Researcher: The target is single-stranded DNA-binding protein from Gammaproteobacteria: MAINVITVSGNLGKDCEQRWTPAGKAVASFSLPVKQGYGEHEKTSWVICKMFGAKAEKLPEHLKKGTKVTVIGEFVMEEWTDQNGSKRSAPVIIVNQLDFGGNQAGGQKPQTQQAPARNEPPMDFDYDVPF

The starting antibody Fv, numbered sequentially along each chain, is: VH: QVELVQSGAEVKKPGESLKISCKGSGYTFTDHNIGWVRQAPGKGLEWMGEIIPEQDKSEYSPSFQGQVTISADKSISTAYLQWSSLKASDTAMYYCARFDKELSTAAYWGQGTLVTVSS VL: DIALTQPASVSGSPGQSITISCTGTSSDPNFLQKISWYQQHPGKAPKLMIYEVSKRPSGVSNRFSGSKSGNTASLTISGLQAEDEADYYCSSEDTFKARFVFGGGTKLTVL

Modeller: All structures and changes in binding here are computed predictions, unconfirmed by measurement.

Researcher: With H: and L: marking the binder's heavy and light chains, and target residues unprefixed, in what direction would H:aspartate 100 to threonine plus H:serine 104 to tyrosine move binding?

Modeller: Sharply downward, in the prediction. Both original residues only graze Ala23, and the variant cannot be placed reliably, so contacts do not explain the drop. The start remains the running best.

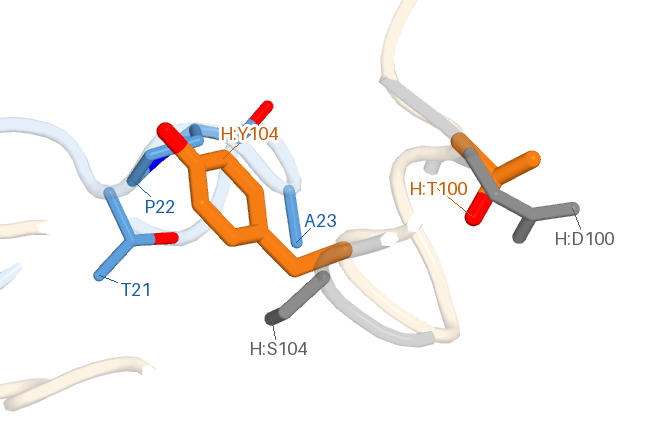
H:aspartate 100 to threonine and H:serine 104 to tyrosine, overlaid on the earlier pose, with old side chains gray, new ones orange, and target Thr21, Pro22 and Ala23 blue. Dashes in these pictures mark polar contacts in a single prediction; some don't hold up in repeat predictions, and the text doesn't count them.

Researcher: Does the variant with H:lysine 57 to asparagine and H:serine 104 to valine bind more tightly than the running best?

Modeller: No, it is predicted to bind far less tightly. H:Lys57 hydrogen-bonds to Gln18, which the shorter asparagine may not reach, but the new pose is uncertain and either mutation could be responsible.

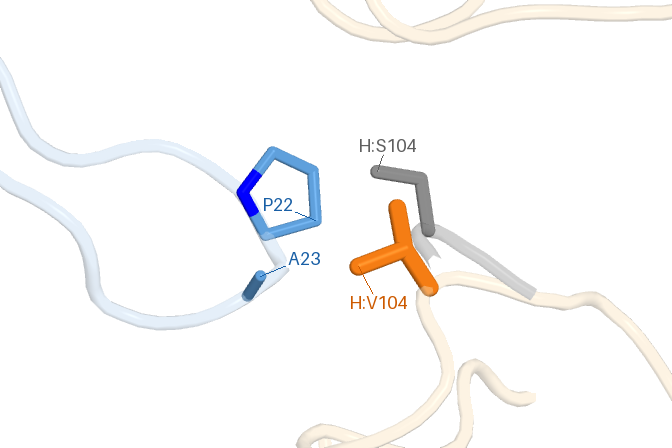
H:serine 104 to valine, beside target Pro22 and Ala23.

Researcher: Would L:lysine 34 to leucine with L:phenylalanine 96 to leucine make a stronger or weaker candidate?

Modeller: Stronger, as modelled, and it becomes the running best. L:Lys34 has no stable contact, while leucine brushes Lys25, perhaps relieving repulsion between positive charges. L:Leu96 keeps phenylalanine's backbone hydrogen bond to Lys50 and its contacts with Phe52, Glu78 and Ile94, and adds packing against Lys50. The two contributions cannot be separated.

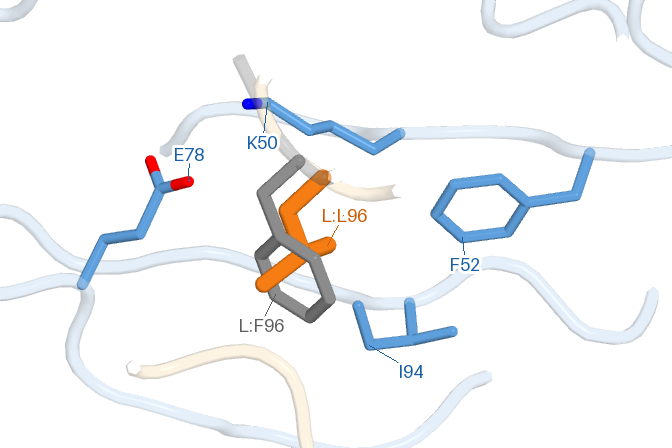
L:phenylalanine 96 to leucine, among target Lys50, Phe52, Glu78 and Ile94.

Researcher: Is H:phenylalanine 99 to methionine with L:leucine 34 to aspartate harmful or helpful to the complex?

Modeller: Helpful, by prediction, and both carry forward. Packing at H:99 shifts from Pro22 to Ala23, and L:Asp34 forms a salt bridge with Lys25, which leucine only brushes. H:Lys101 also settles against Ala23, Gly24 and Lys25, although hydrogen bonds to Gln18 and Trp20 disappear. Charge pairing and a closer loop fit may both contribute.

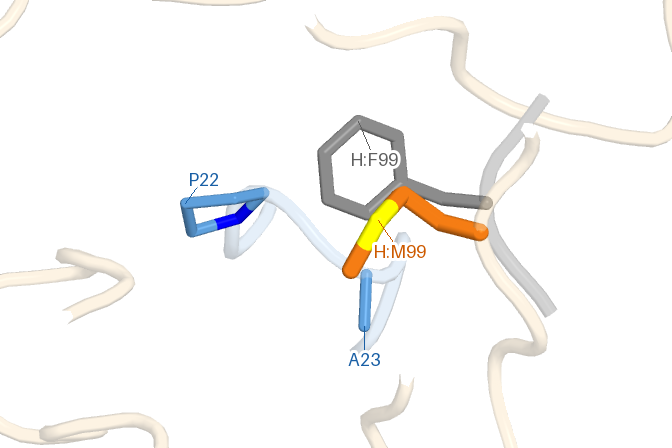
H:phenylalanine 99 to methionine, beside target Pro22 and Ala23.

Researcher: Which way, if any, would H:methionine 99 to phenylalanine plus L:threonine 95 to phenylalanine move binding?

Modeller: Steeply downward, as computed. H:Phe99 touches Pro22 as well as Ala23, but H:Lys101 loses its packing against Ala23 and Gly24. L:Phe95 keeps threonine's Thr21 contact and trades Phe52 for Lys25. The two rings may crowd this target loop.

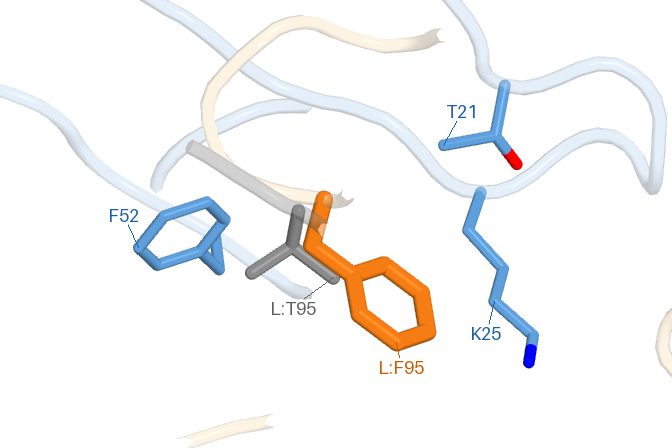
L:threonine 95 to phenylalanine, with target Thr21, Lys25 and Phe52.

Researcher: Does L:glutamate 93 to phenylalanine with L:leucine 96 to isoleucine give tighter binding?

Modeller: No, predicted binding is much weaker, with no dependable pose. In the running best, L:Glu93 hydrogen-bonds to Thr21 and the Ala23 backbone, while L:Leu96 lies against Lys50, Phe52 and Ile94. A phenyl ring cannot make glutamate's bonds, a plausible cost, though isoleucine's branching may also matter.

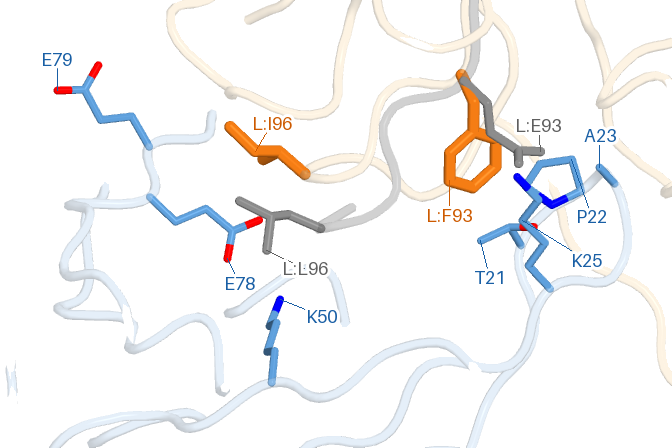
L:glutamate 93 to phenylalanine and L:leucine 96 to isoleucine, overlaid on the earlier pose near target Thr21, Ala23 and Lys50.

Researcher: Would H:asparagine 33 to aspartate with L:alanine 98 to glycine be a stronger or weaker candidate?

Modeller: Far weaker, the prediction suggests, and its placement is unresolved. H:Asn33 hydrogen-bonds to the backbone of Thr21 and Pro22, and L:Ala98 rests on Thr21. Aspartate lacks the amide's hydrogen-bond donor and glycine lacks the methyl group, so both could loosen the grip.

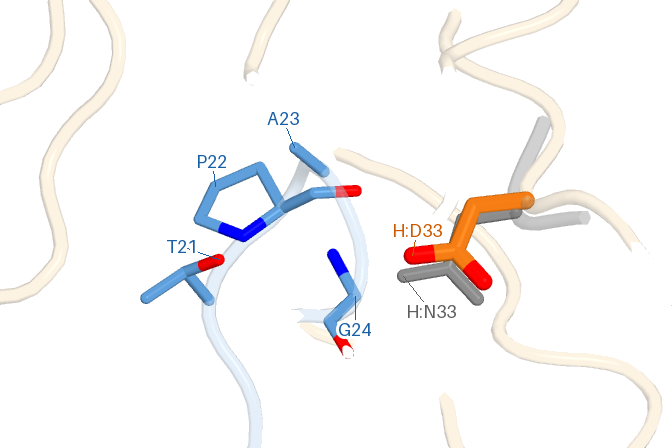
H:asparagine 33 to aspartate, overlaid on the earlier pose near target Thr21, Pro22, Ala23 and Gly24.

Researcher: Is L:alanine 98 to leucine alone harmful or helpful?

Modeller: Helpful, as modelled, giving a new running best. Alanine reaches only Thr21, whereas leucine also meets Arg19, Val27 and Phe131, probably filling space with nonpolar surface. Elsewhere, L:Asp1 gains packing against Trp80 and Thr81, while L:Leu96 gives up Phe52 and its hydrogen bond to Lys50.

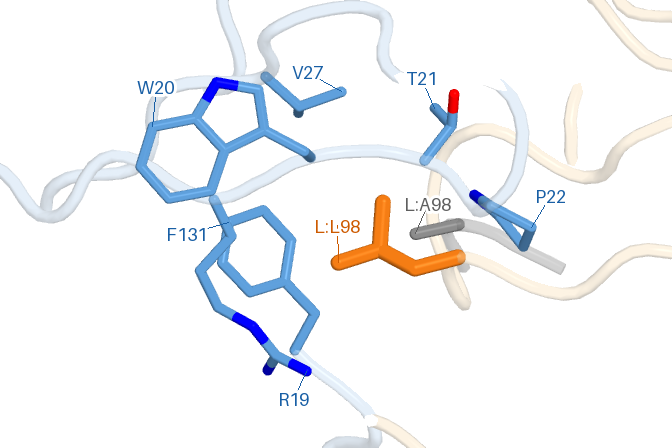
L:alanine 98 to leucine, among target Arg19, Thr21, Val27 and Phe131.

Researcher: In what direction would L:serine 27 to alanine plus L:leucine 96 to asparagine move binding?

Modeller: Far downward, by prediction. L:Ser27 touches Glu78 and Glu79 and hydrogen-bonds to the latter's backbone; alanine holds neither. L:Asn96 exchanges leucine's packing against Lys50 and Glu78 for hydrogen bonds to Lys50 and the Phe131 backbone. These apparently cannot offset the losses, which include L:Asp1's bonds to Thr81.

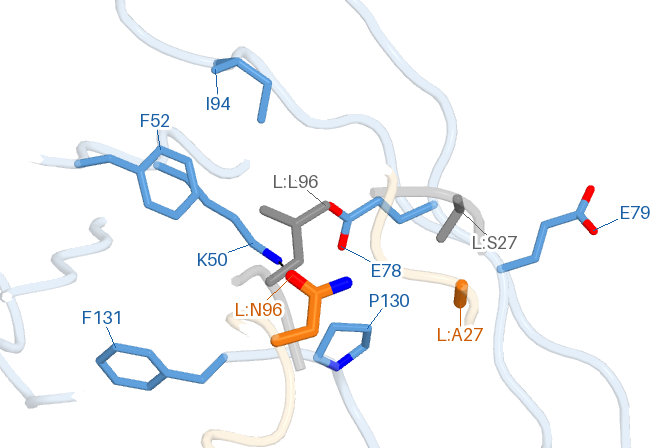
L:serine 27 to alanine and L:leucine 96 to asparagine, with target Lys50, Glu78, Glu79 and Phe131.

Researcher: Does the variant with H:lysine 57 to aspartate and L:leucine 96 to lysine bind more tightly?

Modeller: No, much less tightly, as computed. H:57 loses its faint touch on Trp20. L:Lys96 leaves Lys50, forms a salt bridge with Glu78 and reaches Pro130 and Phe131, while H:Glu59 loses its bridge to Arg19. A new charge pair seemingly need not repay disruption elsewhere.

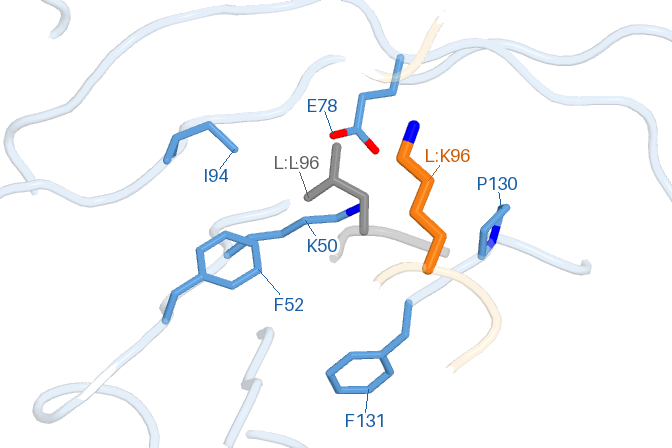
L:leucine 96 to lysine, with target Lys50, Glu78, Pro130 and Phe131.

Researcher: Would L:leucine 98 to isoleucine make a stronger or weaker candidate?

Modeller: Weaker, in the prediction. Isoleucine retains Arg19, Thr21 and Phe131 but misses Val27, and L:Asp1 loses packing against Trp80 and Thr81. The side chains are equal in size, so where they branch probably matters.

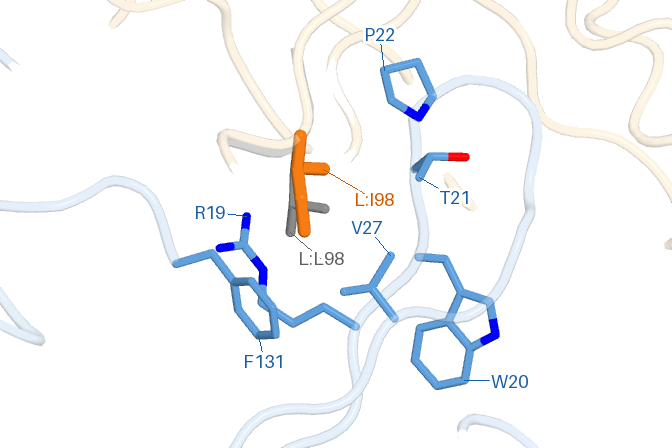
L:leucine 98 to isoleucine, among target Arg19, Thr21, Val27 and Phe131.

Researcher: Is H:glutamate 50 to valine with L:arginine 99 to phenylalanine harmful or helpful?

Modeller: Harmful, as modelled. Valine sits against Pro22 as glutamate does, and L:Phe99 still skims Pro22, losing only arginine's marginal contact with Pro130. These small differences leave the decline unexplained.

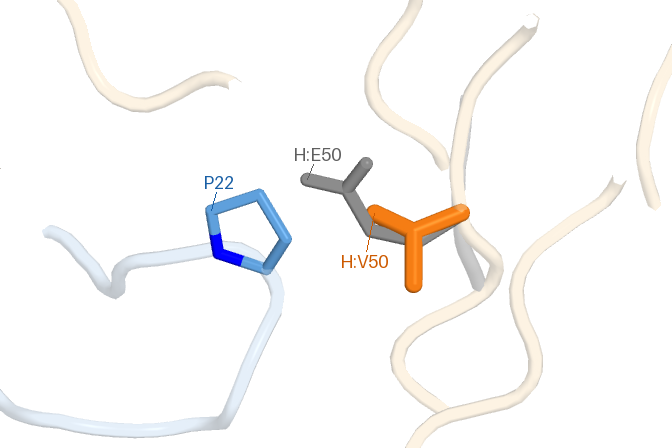
H:glutamate 50 to valine, beside target Pro22.

Researcher: Which way, if any, would H:serine 104 to arginine move binding?

Modeller: Predicted binding stays about level, so serine is kept. Its hydrogen bond to Lys25 gives way to arginine's packing against Ala23 and Lys25. Meanwhile, Lys25 switches its salt bridge from L:Asp34 to H:Glu102, so gains and losses may cancel.

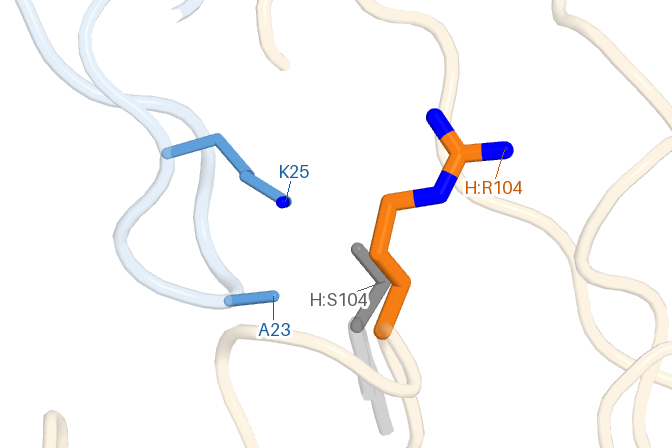
H:serine 104 to arginine, beside target Ala23 and Lys25.

Researcher: Does the H:glutamate 59 to tyrosine variant bind more tightly than the running best?

Modeller: No, about as tightly, by prediction, and glutamate stays. The salt bridge with Arg19 becomes packing against the same residue. Aromatic rings often sit well against arginine, which may make this an even trade.

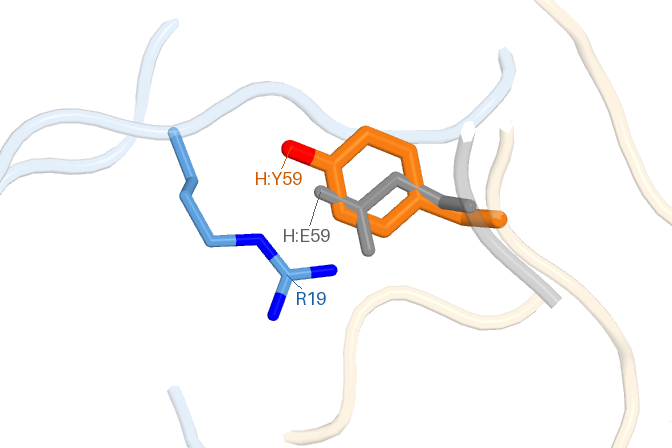
H:glutamate 59 to tyrosine, beside target Arg19.

Researcher: Would H:aspartate 100 to methionine with L:threonine 95 to phenylalanine be stronger or weaker?

Modeller: Much weaker, as computed, with no trustworthy pose. H:Asp100 scarcely meets Ala23, while L:Thr95 nestles against Thr21 and Phe52. Each position also features in an earlier unfavorable trial, but neither mutation is tested alone.

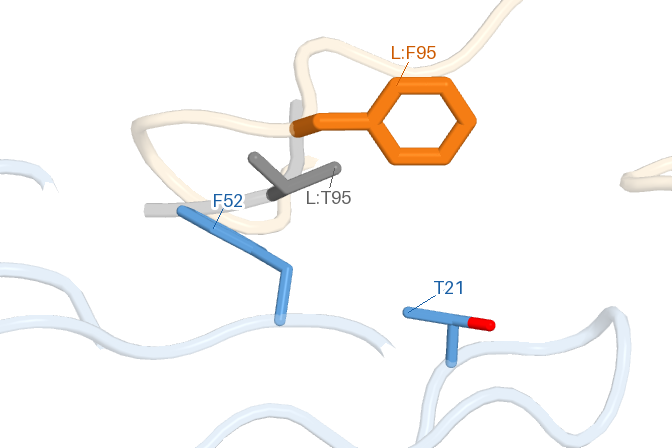
L:threonine 95 to phenylalanine, with target Thr21 and Phe52.

Researcher: Is L:leucine 98 to aspartate with L:phenylalanine 100 to leucine harmful or helpful?

Modeller: Very harmful, the prediction says, and no clear binding arrangement emerges. Aspartate would put a charge where leucine meets Val27 and Phe131, and L:100 loses the ring that lies against Pro22. Either could undermine nonpolar packing.

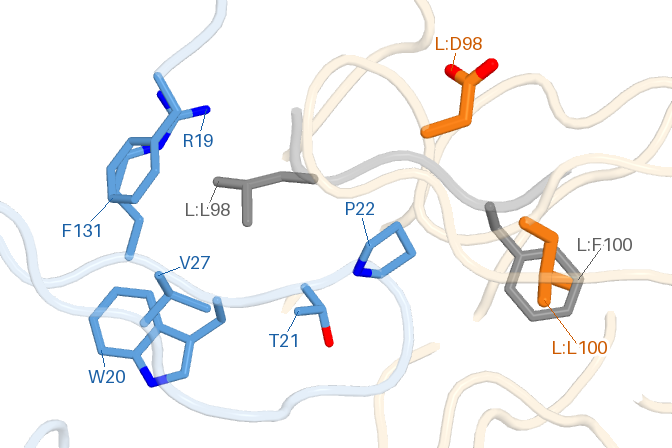
L:leucine 98 to aspartate and L:phenylalanine 100 to leucine, overlaid on the earlier pose near target Arg19, Pro22, Val27 and Phe131.

Researcher: Which design ranks best overall?

Modeller: The one carrying H:Met99, L:Asp34, L:Leu96 and L:Leu98, predicted to be far better than the start, with a confidently modelled interface: VH: QVELVQSGAEVKKPGESLKISCKGSGYTFTDHNIGWVRQAPGKGLEWMGEIIPEQDKSEYSPSFQGQVTISADKSISTAYLQWSSLKASDTAMYYCARMDKELSTAAYWGQGTLVTVSS VL: DIALTQPASVSGSPGQSITISCTGTSSDPNFLQDISWYQQHPGKAPKLMIYEVSKRPSGVSNRFSGSKSGNTASLTISGLQAEDEADYYCSSEDTLKLRFVFGGGTKLTVL

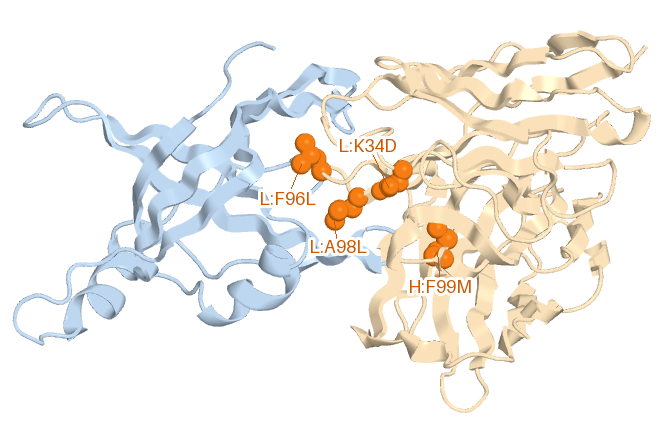
The whole final complex, with the target pale blue, the binder pale orange and side chains differing from the start as orange spheres.

Researcher: What does this target want from a binder?

Modeller: The predictions favor a close fit around Arg19 through Lys25. H:Trp47, H:Glu50 and L:Phe100 surround Pro22, polar H:Asn33 and L:Glu93 hydrogen-bond to the backbone, flexible H:Met99 covers Ala23, and acidic L:Asp34 pairs with Lys25. The clearest single preference is leucine at L:98, ahead of alanine and isoleucine. H:59 accepts glutamate or tyrosine, and H:104 serine or arginine.

On the neighboring strands, they favor small L:Thr95 against Phe52, nonpolar L:Leu96 against Lys50 and Glu78, and polar contacts from L:Ser27, L:Lys97 and L:Asp1 along Glu78 through Thr81.

They argue against phenylalanine at L:93 or L:95, asparagine or lysine at L:96, glycine or aspartate at L:98, and replacing H:Asn33 or H:Asp100. Those warnings come from paired mutations, so individual blame remains uncertain.